# M48 family metallopeptidase (Chloroflexota bacterium): nanobody candidates

The target is an M48 family metallopeptidase from a Chloroflexota bacterium; the sequence may be one domain of it.

Target sequence: MPSPRTKPAGPETFTLTGADGATVQVRVVRSARRTKSIAAGWAGPGLIEVRAPLATSQREVKRAVEKLLPRLERSQARRPPPSDDEAERRAQQLNARHFGGQLAWQSIRFVSNQRSRYGSCTPGSGTIRISDRLRVVPVWVLDYVLMHELAHLREPNHSPAFWALVNRYPLAERARGFLLGMAHAGHLPHEEDDDAN

Starting nanobody, numbered sequentially along the chain: QVQLQESGGGLVQPGGSLRLSCAASGRTSDIEAMSWFRQAPGKEREFVAVAARGGSITFYADSVQGRFTVSRDDAKNTVYLQMNSLKPEDTAVYYCAIIDDGGLSIDPRYWGQGTQVTVSA

Here is the predicted structure of the unmutated complex.
Amino acid sequence: MPSPRTKPAGPETFTLTGADGATVQVRVVRSARRTKSIAAGWAGPGLIEVRAPLATSQREVKRAVEKLLPRLERSQARRPPPSDDEAERRAQQLNARHFGGQLAWQSIRFVSNQRSRYGSCTPGSGTIRISDRLRVVPVWVLDYVLMHELAHLREPNHSPAFWALVNRYPLAERARGFLLGMAHAGHLPHEEDDDAN
Amino acid sequence: QVQLQESGGGLVQPGGSLRLSCAASGRTSDIEAMSWFRQAPGKEREFVAVAARGGSITFYADSVQGRFTVSRDDAKNTVYLQMNSLKPEDTAVYYCAIIDDGGLSIDPRYWGQGTQVTVSA
Repeated sequence: MPSPRTKPAGPETFTLTGADGATVQVRVVRSARRTKSIAAGWAGPGLIEVRAPLATSQREVKRAVEKLLPRLERSQARRPPPSDDEAERRAQQLNARHFGGQLAWQSIRFVSNQRSRYGSCTPGSGTIRISDRLRVVPVWVLDYVLMHELAHLREPNHSPAFWALVNRYPLAERARGFLLGMAHAGHLPHEEDDDAN
Repeated sequence: QVQLQESGGGLVQPGGSLRLSCAASGRTSDIEAMSWFRQAPGKEREFVAVAARGGSITFYADSVQGRFTVSRDDAKNTVYLQMNSLKPEDTAVYYCAIIDDGGLSIDPRYWGQGTQVTVSA
């Protein structure tokens, strides 16, 4: 039963134009165990993964995805990407819940020019900058990054005291795992598939 | 402010095993994750495995899943890569790398100098 692990050509992909004109990438995964149905879902920002039978033509796959795309886009668009104002509101809620409302800051903004970090805090000016890559993650991941930067207003170093503050957020460990998965090779945790796998 | 020193590389036959180690020294309190990357001749450096602080959260590249195990000893600030069922395609320079700030760093910030692994008959 063992086969060489050597993979031949790269995965089958194509692009589609969404209802709003945005480009969507599609990655096709074919399986001999799948006999009739084509299933599609989001595998990451702007990326749809399609599971299809081996015998299904590329034309049939593309047609099926085009038919499903409006539903997939509606499910992704149910929650608009957070604005700077929404990040501020969430930070105020975290401050009230976890810091007794005692923290103060000048501004929180999403930025596009931060390549090496998901968030940063400049304590002298009280400015917090959040990578705009976090506009497409679950809000509980955004909240973790906000907690991390808020904690720097009290603890500038990653001391045990700093981590005690951050870990007041109940989903901190899960969010750290999500961020590590997002950073490394597109192998994001799949929340919808926990029970299926 | 963080120095990384890899060890454990070498020449091994296909199907064999190696265990790599990487010790971190210097300012180690910020280390959220320790990771392994590799670079084969003429190819781009690619992710292999990562272990988060505490060692309970790990991720692996598809090409090594099930054959490699990453672990860490936080008391020694050391990450290990147990490589089993080695194949010629695993031949590369293996680098240890540090992701800091609780997963807030996107790219690894510190890199070791690498250790050569060669899988050849």

Every structure and every effect on binding below is a plausible guess from a structure prediction model; nothing was measured.

## 1. F59V + L104F

For the F59V + L104F candidate, predicted binding to the target probably deteriorated, so the starting sequence remained the parent sequence. In CDR2, F59 had packed on the target's G177, L180 and G181. In CDR3, L104 had packed on the target's Y118, Y144, V145 and H148, and its backbone paired with that of Y118. The model gave no trustworthy placement for either new side chain. Phenylalanine may have been too bulky for leucine's place, but the pair was not separated.

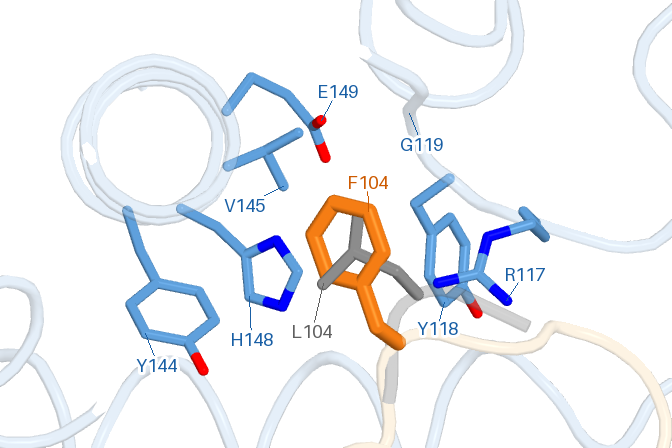
L104F, with the old side chain gray, the new one orange and the target's residues blue, including Y118, Y144, V145 and H148. In every panel, a dashed line is a polar contact in that particular model; only those that persist from model to model count as bonds in the text.

## 2. S29F + D107E

The S29F + D107E candidate was predicted to bind about as strongly as the parent sequence, and was not adopted. S29, in CDR1, had no steady contact, while F29 packed on the target's P160. D107, in CDR3, had only grazed the target's R115 and S116; E107 grazed S116 alone. The acidic charge was kept at position 107, which may be why little changed there.

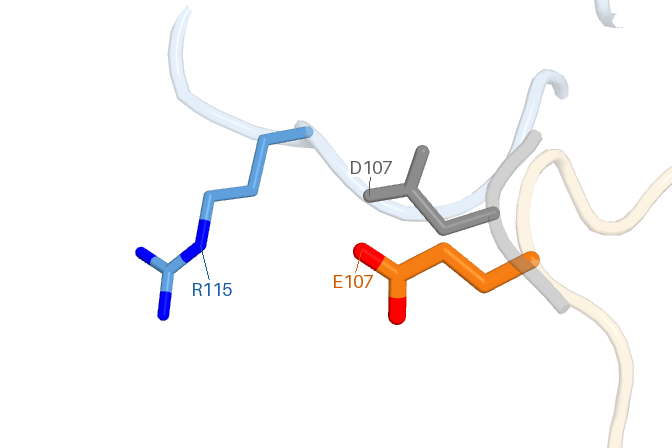
D107E, drawn with the target's R115.

## 3. S56F + G102N

Scored the S56F + G102N candidate; predicted verdict detrimental, and the parent sequence stood. S56, in CDR2, had hydrogen-bonded to the target's E173, while the backbone of G102, in CDR3, had hydrogen-bonded to the target's Y144. Where the new side chains would sit was left unresolved. Phenylalanine's side chain cannot make the hydrogen bond that serine's did, a possible part of the loss; the share due to G102N is unknown.

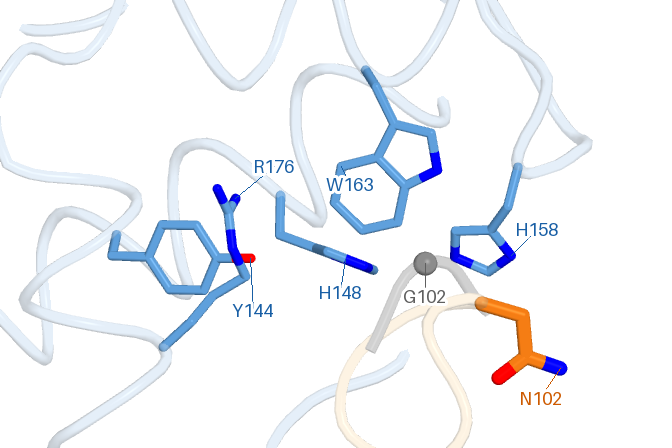
G102N, drawn with target residues including Y144, H148 and H158.

## 4. I57Y + G103K

Entry type: variant. Change: I57Y + G103K. Predicted verdict: destabilizing for binding. The parent sequence was kept. I57, in CDR2, had packed on the target's E173 and G177. G103, in CDR3, had lightly touched the target's Y118 and L179. No reliable contacts emerged for Y57 or K103. Both substitutions added bulk, and crowding is a reasonable inference, though neither was tested alone.

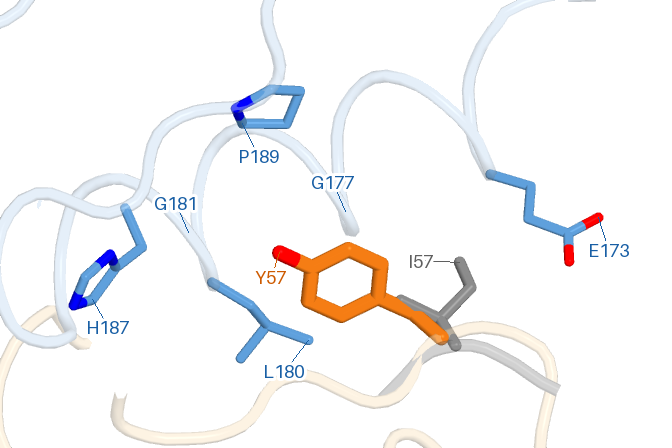
I57Y, laid onto the earlier design's pose, near the target's E173, G177 and L180.

## 5. V50L + L104Y

Binding to the target was examined for the V50L + L104Y candidate, and the predicted result was a loss relative to the parent sequence, which was retained. V50, in CDR2, had packed on the target's L180 and H184. L104 held its greasy contacts with the target's Y118, Y144, V145 and H148. The variant's own contacts could not be read with confidence. Tyrosine is larger than leucine and carries a polar hydroxyl, which may have suited that mostly greasy spot poorly.

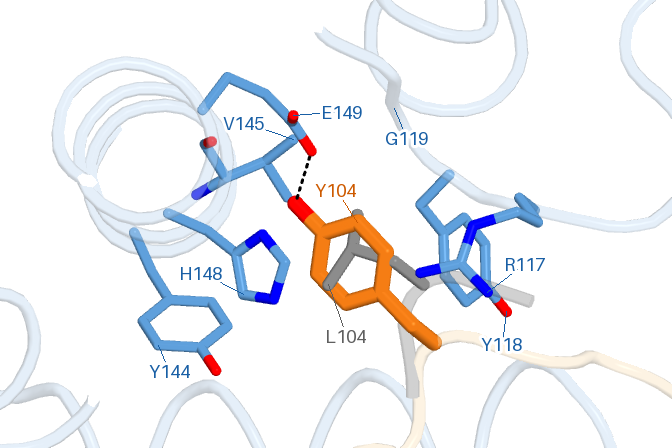
L104Y, drawn with target residues including Y118, Y144, V145 and H148.

## 6. S29A + L104Q

With S29A + L104Q engineered into this binder, the target was expected to find it a looser partner, and the substitutions were dropped. S29 had no steady contact to lose. L104 had its full set: packing on the target's Y118, Y144, V145 and H148, plus the backbone pairing with Y118. The new arrangement was too uncertain to describe. Glutamine is polar, so it was probably a poor substitute for leucine's greasy packing.

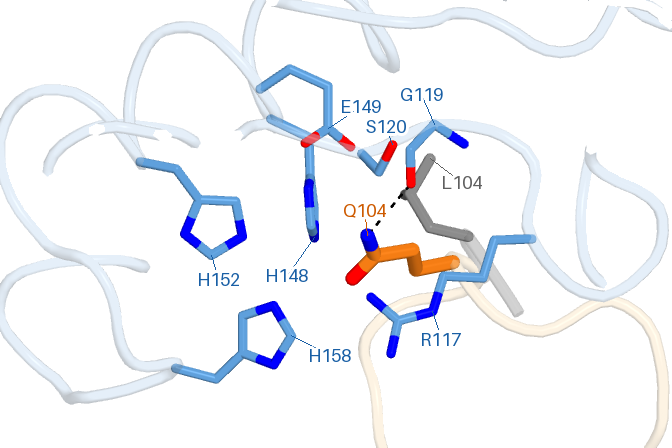
L104Q, drawn with target residues including R117, H148 and E149.

## 7. I57L + F59R

For the I57L + F59R candidate, predicted binding to the target probably deteriorated, and the parent sequence was unchanged. These CDR2 neighbors had packed on one stretch of the target: I57 on E173 and G177, F59 on G177, L180 and G181. The model was unsure where L57 and R59 would lie. I57L was a mild change between greasy side chains; F59R put a positive charge where an aromatic ring had packed, the likelier problem, though this is not isolated.

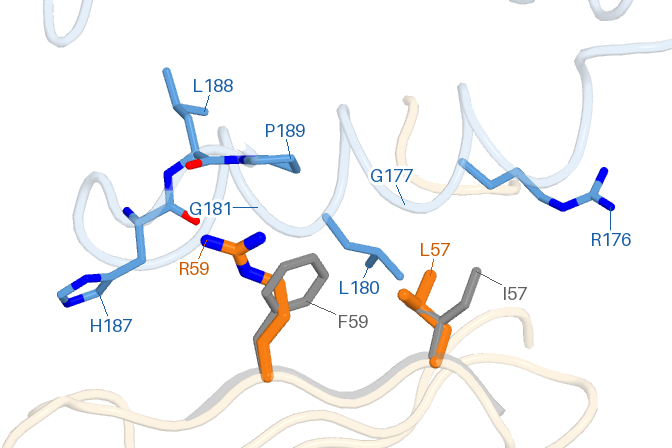
I57L and F59R, laid onto the earlier design's pose, near the target's G177, L180 and G181.

## 8. D30Y + I106V

The D30Y + I106V candidate was predicted to bind more strongly, and both substitutions were carried forward into a new parent sequence. In CDR1, D30 had packed on the target's H158; Y30 packed on the target's W163 instead. In CDR3, V106 kept the backbone pairing with the target's S116 and the packing on S116 and Y118, but lost R117. The binder's D101 also lost its contacts with H158. Aromatic tyrosine against tryptophan is a plausible source of the gain.

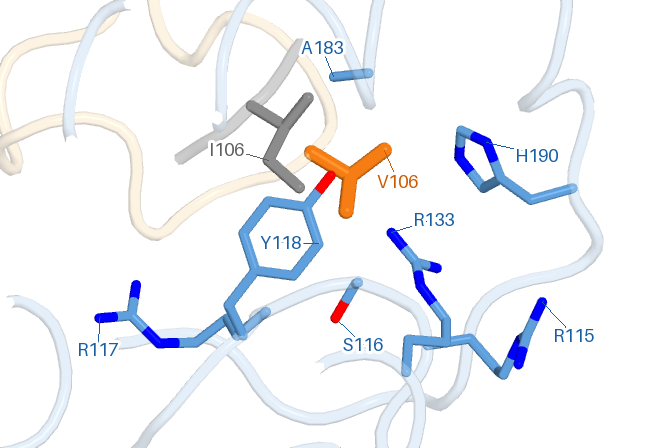
I106V, drawn with target residues including S116, R117 and Y118.

## 9. S29F + D107H

Scored the S29F + D107H candidate; predicted verdict detrimental, with D30Y + I106V still the parent sequence's only changes. F29 packed on the target's P160, which S29 had only brushed. D107 had hydrogen-bonded to the target's H190, whereas H107 merely grazed S116. The binder's V106 gained packing on the target's R117. Gains and losses were mixed, and these contacts do not settle which substitution did harm.

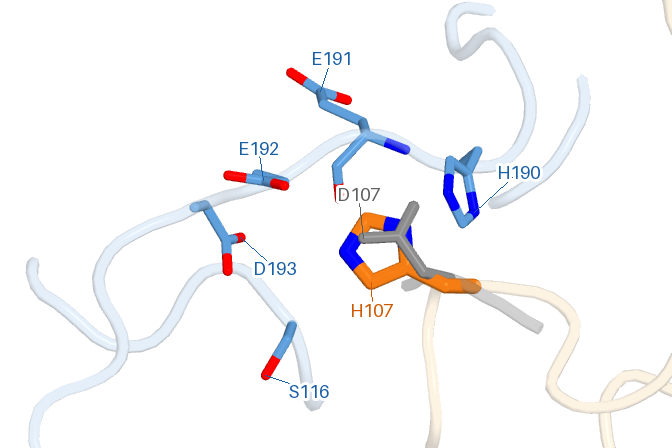
D107H, drawn with target residues including S116, H190 and E191.

## 10. S56Y + L104N

Entry type: variant. Change: S56Y + L104N. Predicted verdict: destabilizing for binding. The parent sequence remained in place. Position 56 only skimmed the target's E173 before and after. N104 kept the backbone pairing with the target's Y118, and its side chain hydrogen-bonded to the backbone of G119, but packing on Y118, Y144 and V145 disappeared. The binder's D101 and S105 also lost their bonds to the target's R117. Polar asparagine probably could not replace leucine's greasy contacts.

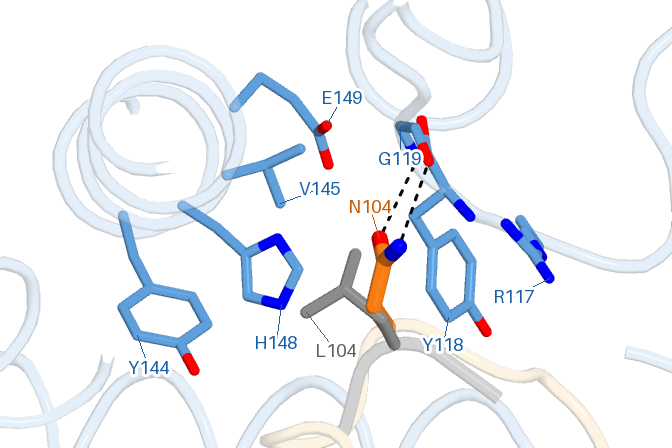
L104N, drawn with target residues including Y118, G119, Y144 and H148.

## 11. V50L + S105T

Binding to the target was examined for the V50L + S105T candidate, and the predicted result was a loss relative to the parent sequence, which stayed put. L50 packed on the target's H184, which V50 had only lightly touched. In CDR3, S105 had hydrogen-bonded to the target's R117; T105 made only slight contact with S116 and R117. The lost hydrogen bond may have mattered more than the added packing, but the two effects were not separated.

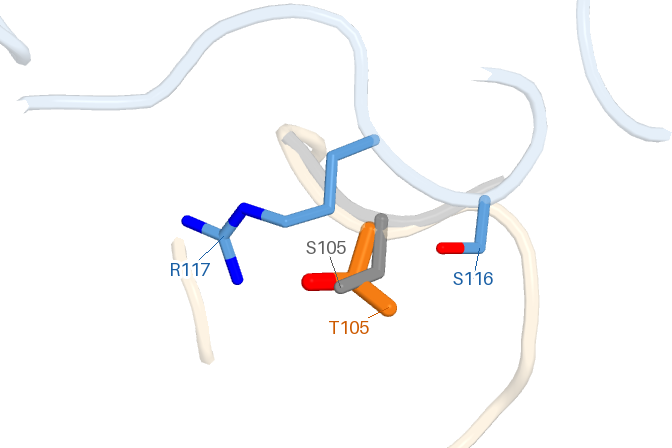
S105T, drawn with the target's S116 and R117.

## 12. S29Q + D100V

With S29Q + D100V engineered into this binder, the target was expected to find it a looser partner, and neither substitution was kept. Q29 lost the faint touch on the target's P160. D100, in CDR3, had lightly met the target's H158 and W163; V100 reached only W163. The binder's Y30 gained packing on P160. These small shifts do not clearly explain the loss.

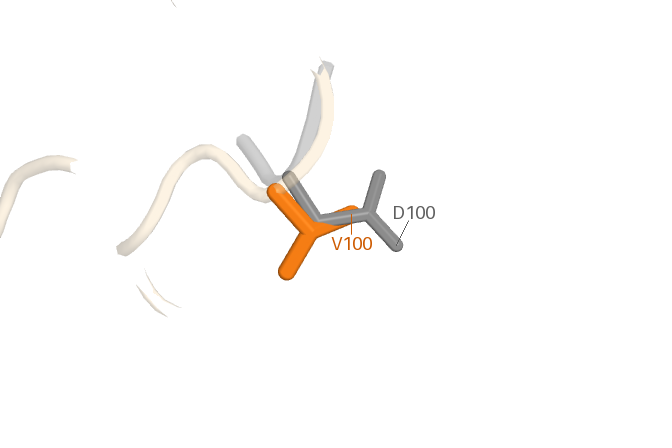
D100V, with no target residue close enough to be drawn.

## 13. E32K + A33Y

For the E32K + A33Y candidate, predicted binding to the target probably deteriorated by a large margin, and the parent sequence was retained. Both sites are in CDR1. E32 had packed on the target's R176 and formed a salt bridge with it; A33 had packed on the target's L180. The modelled contacts of K32 and Y33 were not dependable. Lysine would set positive charge against positive R176, a likely penalty, while Y33 brought much more bulk; their shares are unknown.

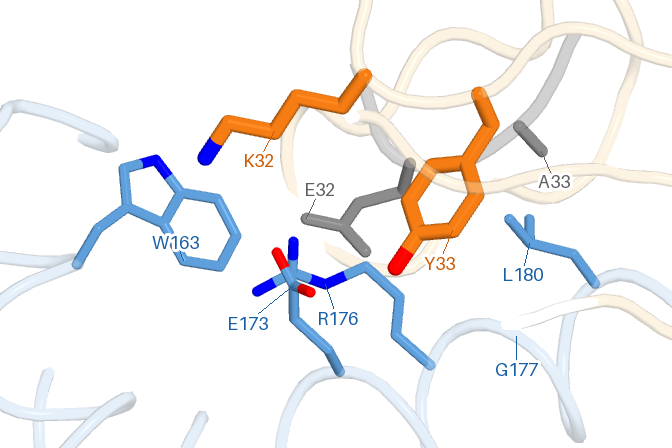
E32K and A33Y, drawn with target residues including W163, E173, R176 and L180.

## 14. S29F + I99R

The S29F + I99R candidate was predicted to bind more strongly, and both substitutions joined D30Y + I106V in the parent sequence. F29 packed on the target's S159 and P160. In CDR3, I99 had only lightly touched the target's L180 and H184; R99 packed on both and hydrogen-bonded to H184. The binder's Y30 gained packing on the target's R176, while E32 lost its contacts there and I57 lost G177. Arginine's new hydrogen bond plausibly helped, though the pair was never split.

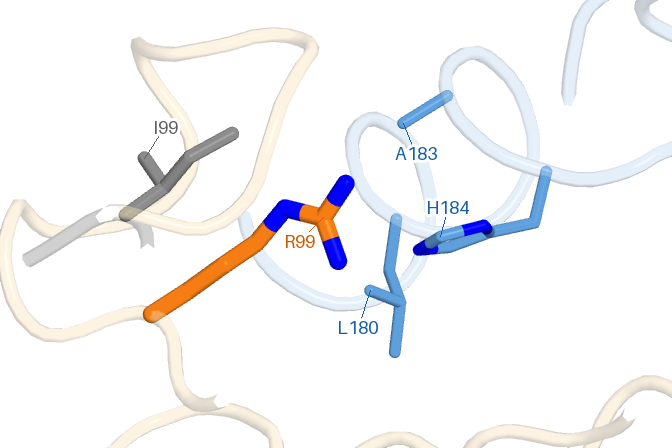
I99R, drawn with the target's L180, A183 and H184.

## 15. G103L + L104D

Scored the G103L + L104D candidate; predicted verdict strongly detrimental, so the parent sequence was left alone. L103 packed on the target's R176, L179 and L180. D104 kept the backbone pairing with the target's Y118 and gained a salt bridge with R117, but gave up packing on Y118, G119, Y144 and V145. It also sat near the target's E149, another negative charge. That repulsion, with the lost greasy contact, is a reasonable explanation, though G103L may have contributed.

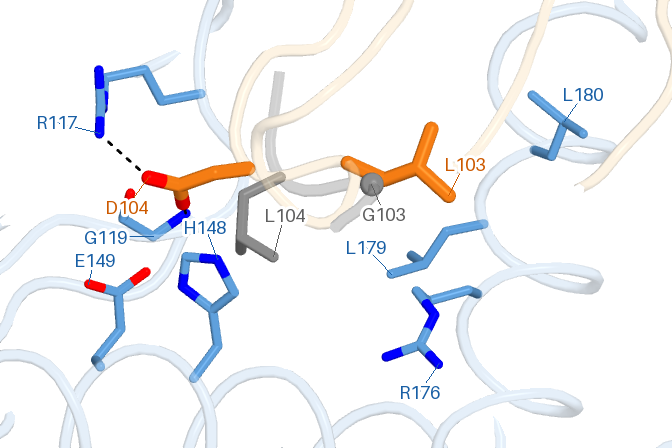
G103L and L104D, drawn with target residues including R117, H148, E149 and L180.

## 16. A33S + D107H

Entry type: variant. Change: A33S + D107H. Predicted verdict: stabilizing for binding. Both substitutions were carried forward, joining S29F, D30Y, I99R and I106V. S33 packed on the target's L180 just as A33 had. D107 had packed on the target's H190, while H107 only grazed S116 and E191. The binder's E32 regained packing on the target's R176. Serine is still small, which fits the unchanged contact, but the contacts do not fully account for the gain.

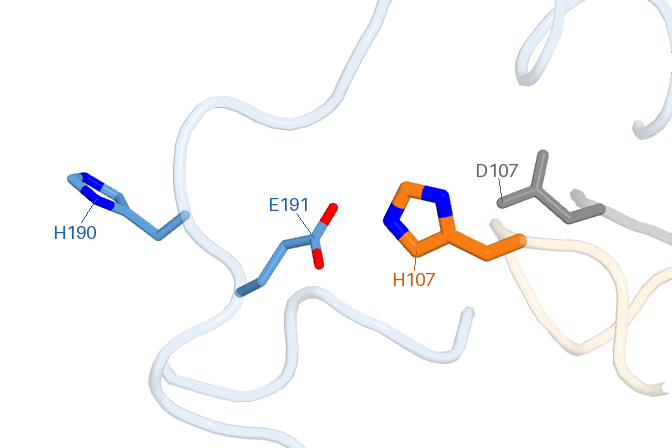
D107H, drawn with the target's H190 and E191.

## 17. S56A + I57V

Binding to the target was examined for the S56A + I57V candidate, and the predicted result was rough parity with the parent sequence, which was not altered. In this parent, S56 only brushed the target's R27 and I57 had no steady contact. A56 and V57 had none either. With so little contact at stake, a flat result is unsurprising.

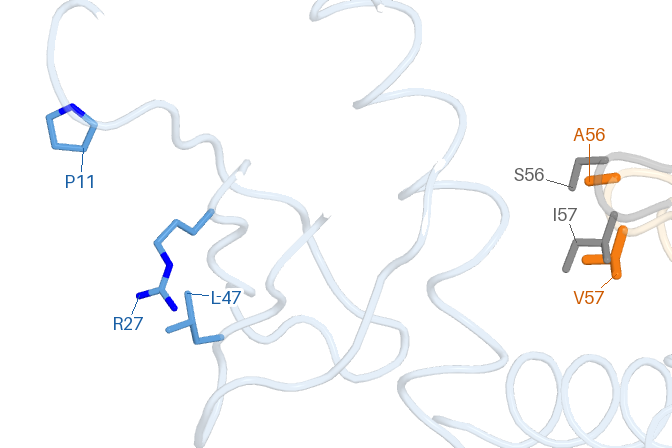
S56A and I57V, drawn with the target's P11, R27 and L47.

## 18. G103R + R109F

With G103R + R109F engineered into this binder, the target was expected to find it a far looser partner, and the parent sequence was kept. R103 packed on the target's R117 and H158, bringing two positive charges together. Position 109, in CDR3, had no steady contact before or after. The whole pose shifted: the binder's D101 lost its salt bridge with R117, and the backbone of G102 bonded to H158 instead of Y144. Repulsion between the arginines is a likely factor.

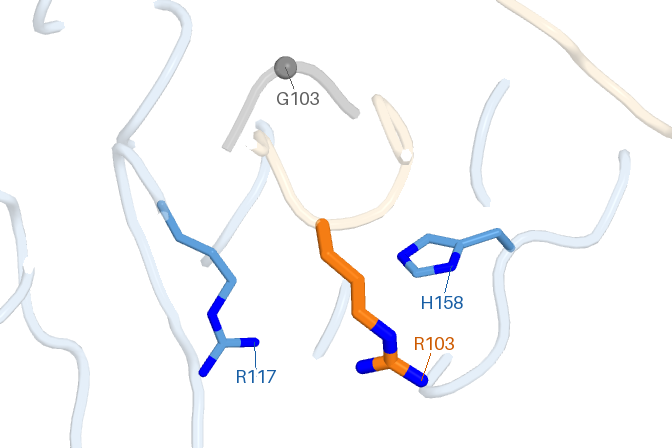
G103R, with the old binder laid onto the new pose, near the target's R117 and H158.

## Best design

The overall best was the candidate from section 16, carrying S29F + D30Y + A33S + I99R + I106V + D107H. It was predicted to bind far better than the starting nanobody, with moderate confidence in its modelled interface.

Final sequence: QVQLQESGGGLVQPGGSLRLSCAASGRTFYIESMSWFRQAPGKEREFVAVAARGGSITFYADSVQGRFTVSRDDAKNTVYLQMNSLKPEDTAVYYCAIRDDGGLSVHPRYWGQGTQVTVSA

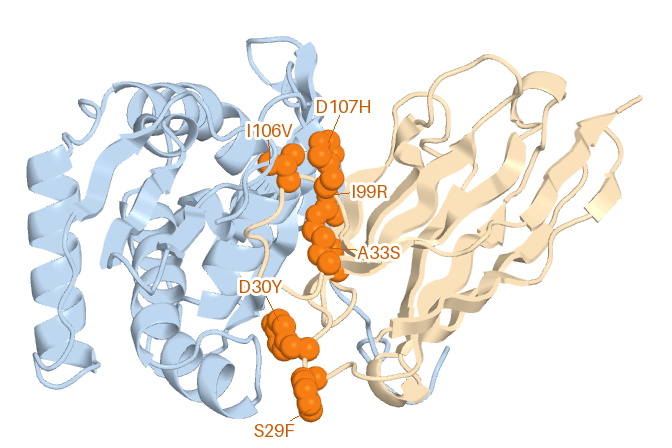
The whole final complex, with the target pale blue, the binder pale orange and the side chains that differ from the start as orange spheres.

## What this target wants from a binder

The predictions favor a CDR3 centered on L104, facing the target's Y118, Y144, V145 and H148. Phenylalanine, tyrosine, glutamine, asparagine and aspartate all fared worse there, though always alongside another substitution. Beside it, G103 is best left as glycine: lysine, leucine and arginine all came with losses. D101 pairs with the target's R117, and a small greasy residue at 106 suits the strand pairing with S116.

In CDR1, the favored pattern is tyrosine at 30 against W163 and R176, an acid at 32 near R176, and a small residue at 33 beside L180. In CDR2, F59 should stay aromatic and V50 is better not enlarged, though neither was tested alone. Arginine at 99 looks useful near H184.

Positions 29 and 107 gave mixed results depending on their partners, so they offer no firm rule. The predictions advise most against polar or charged side chains at 104, bulk at 103, and positive charge facing the target's R117 or R176.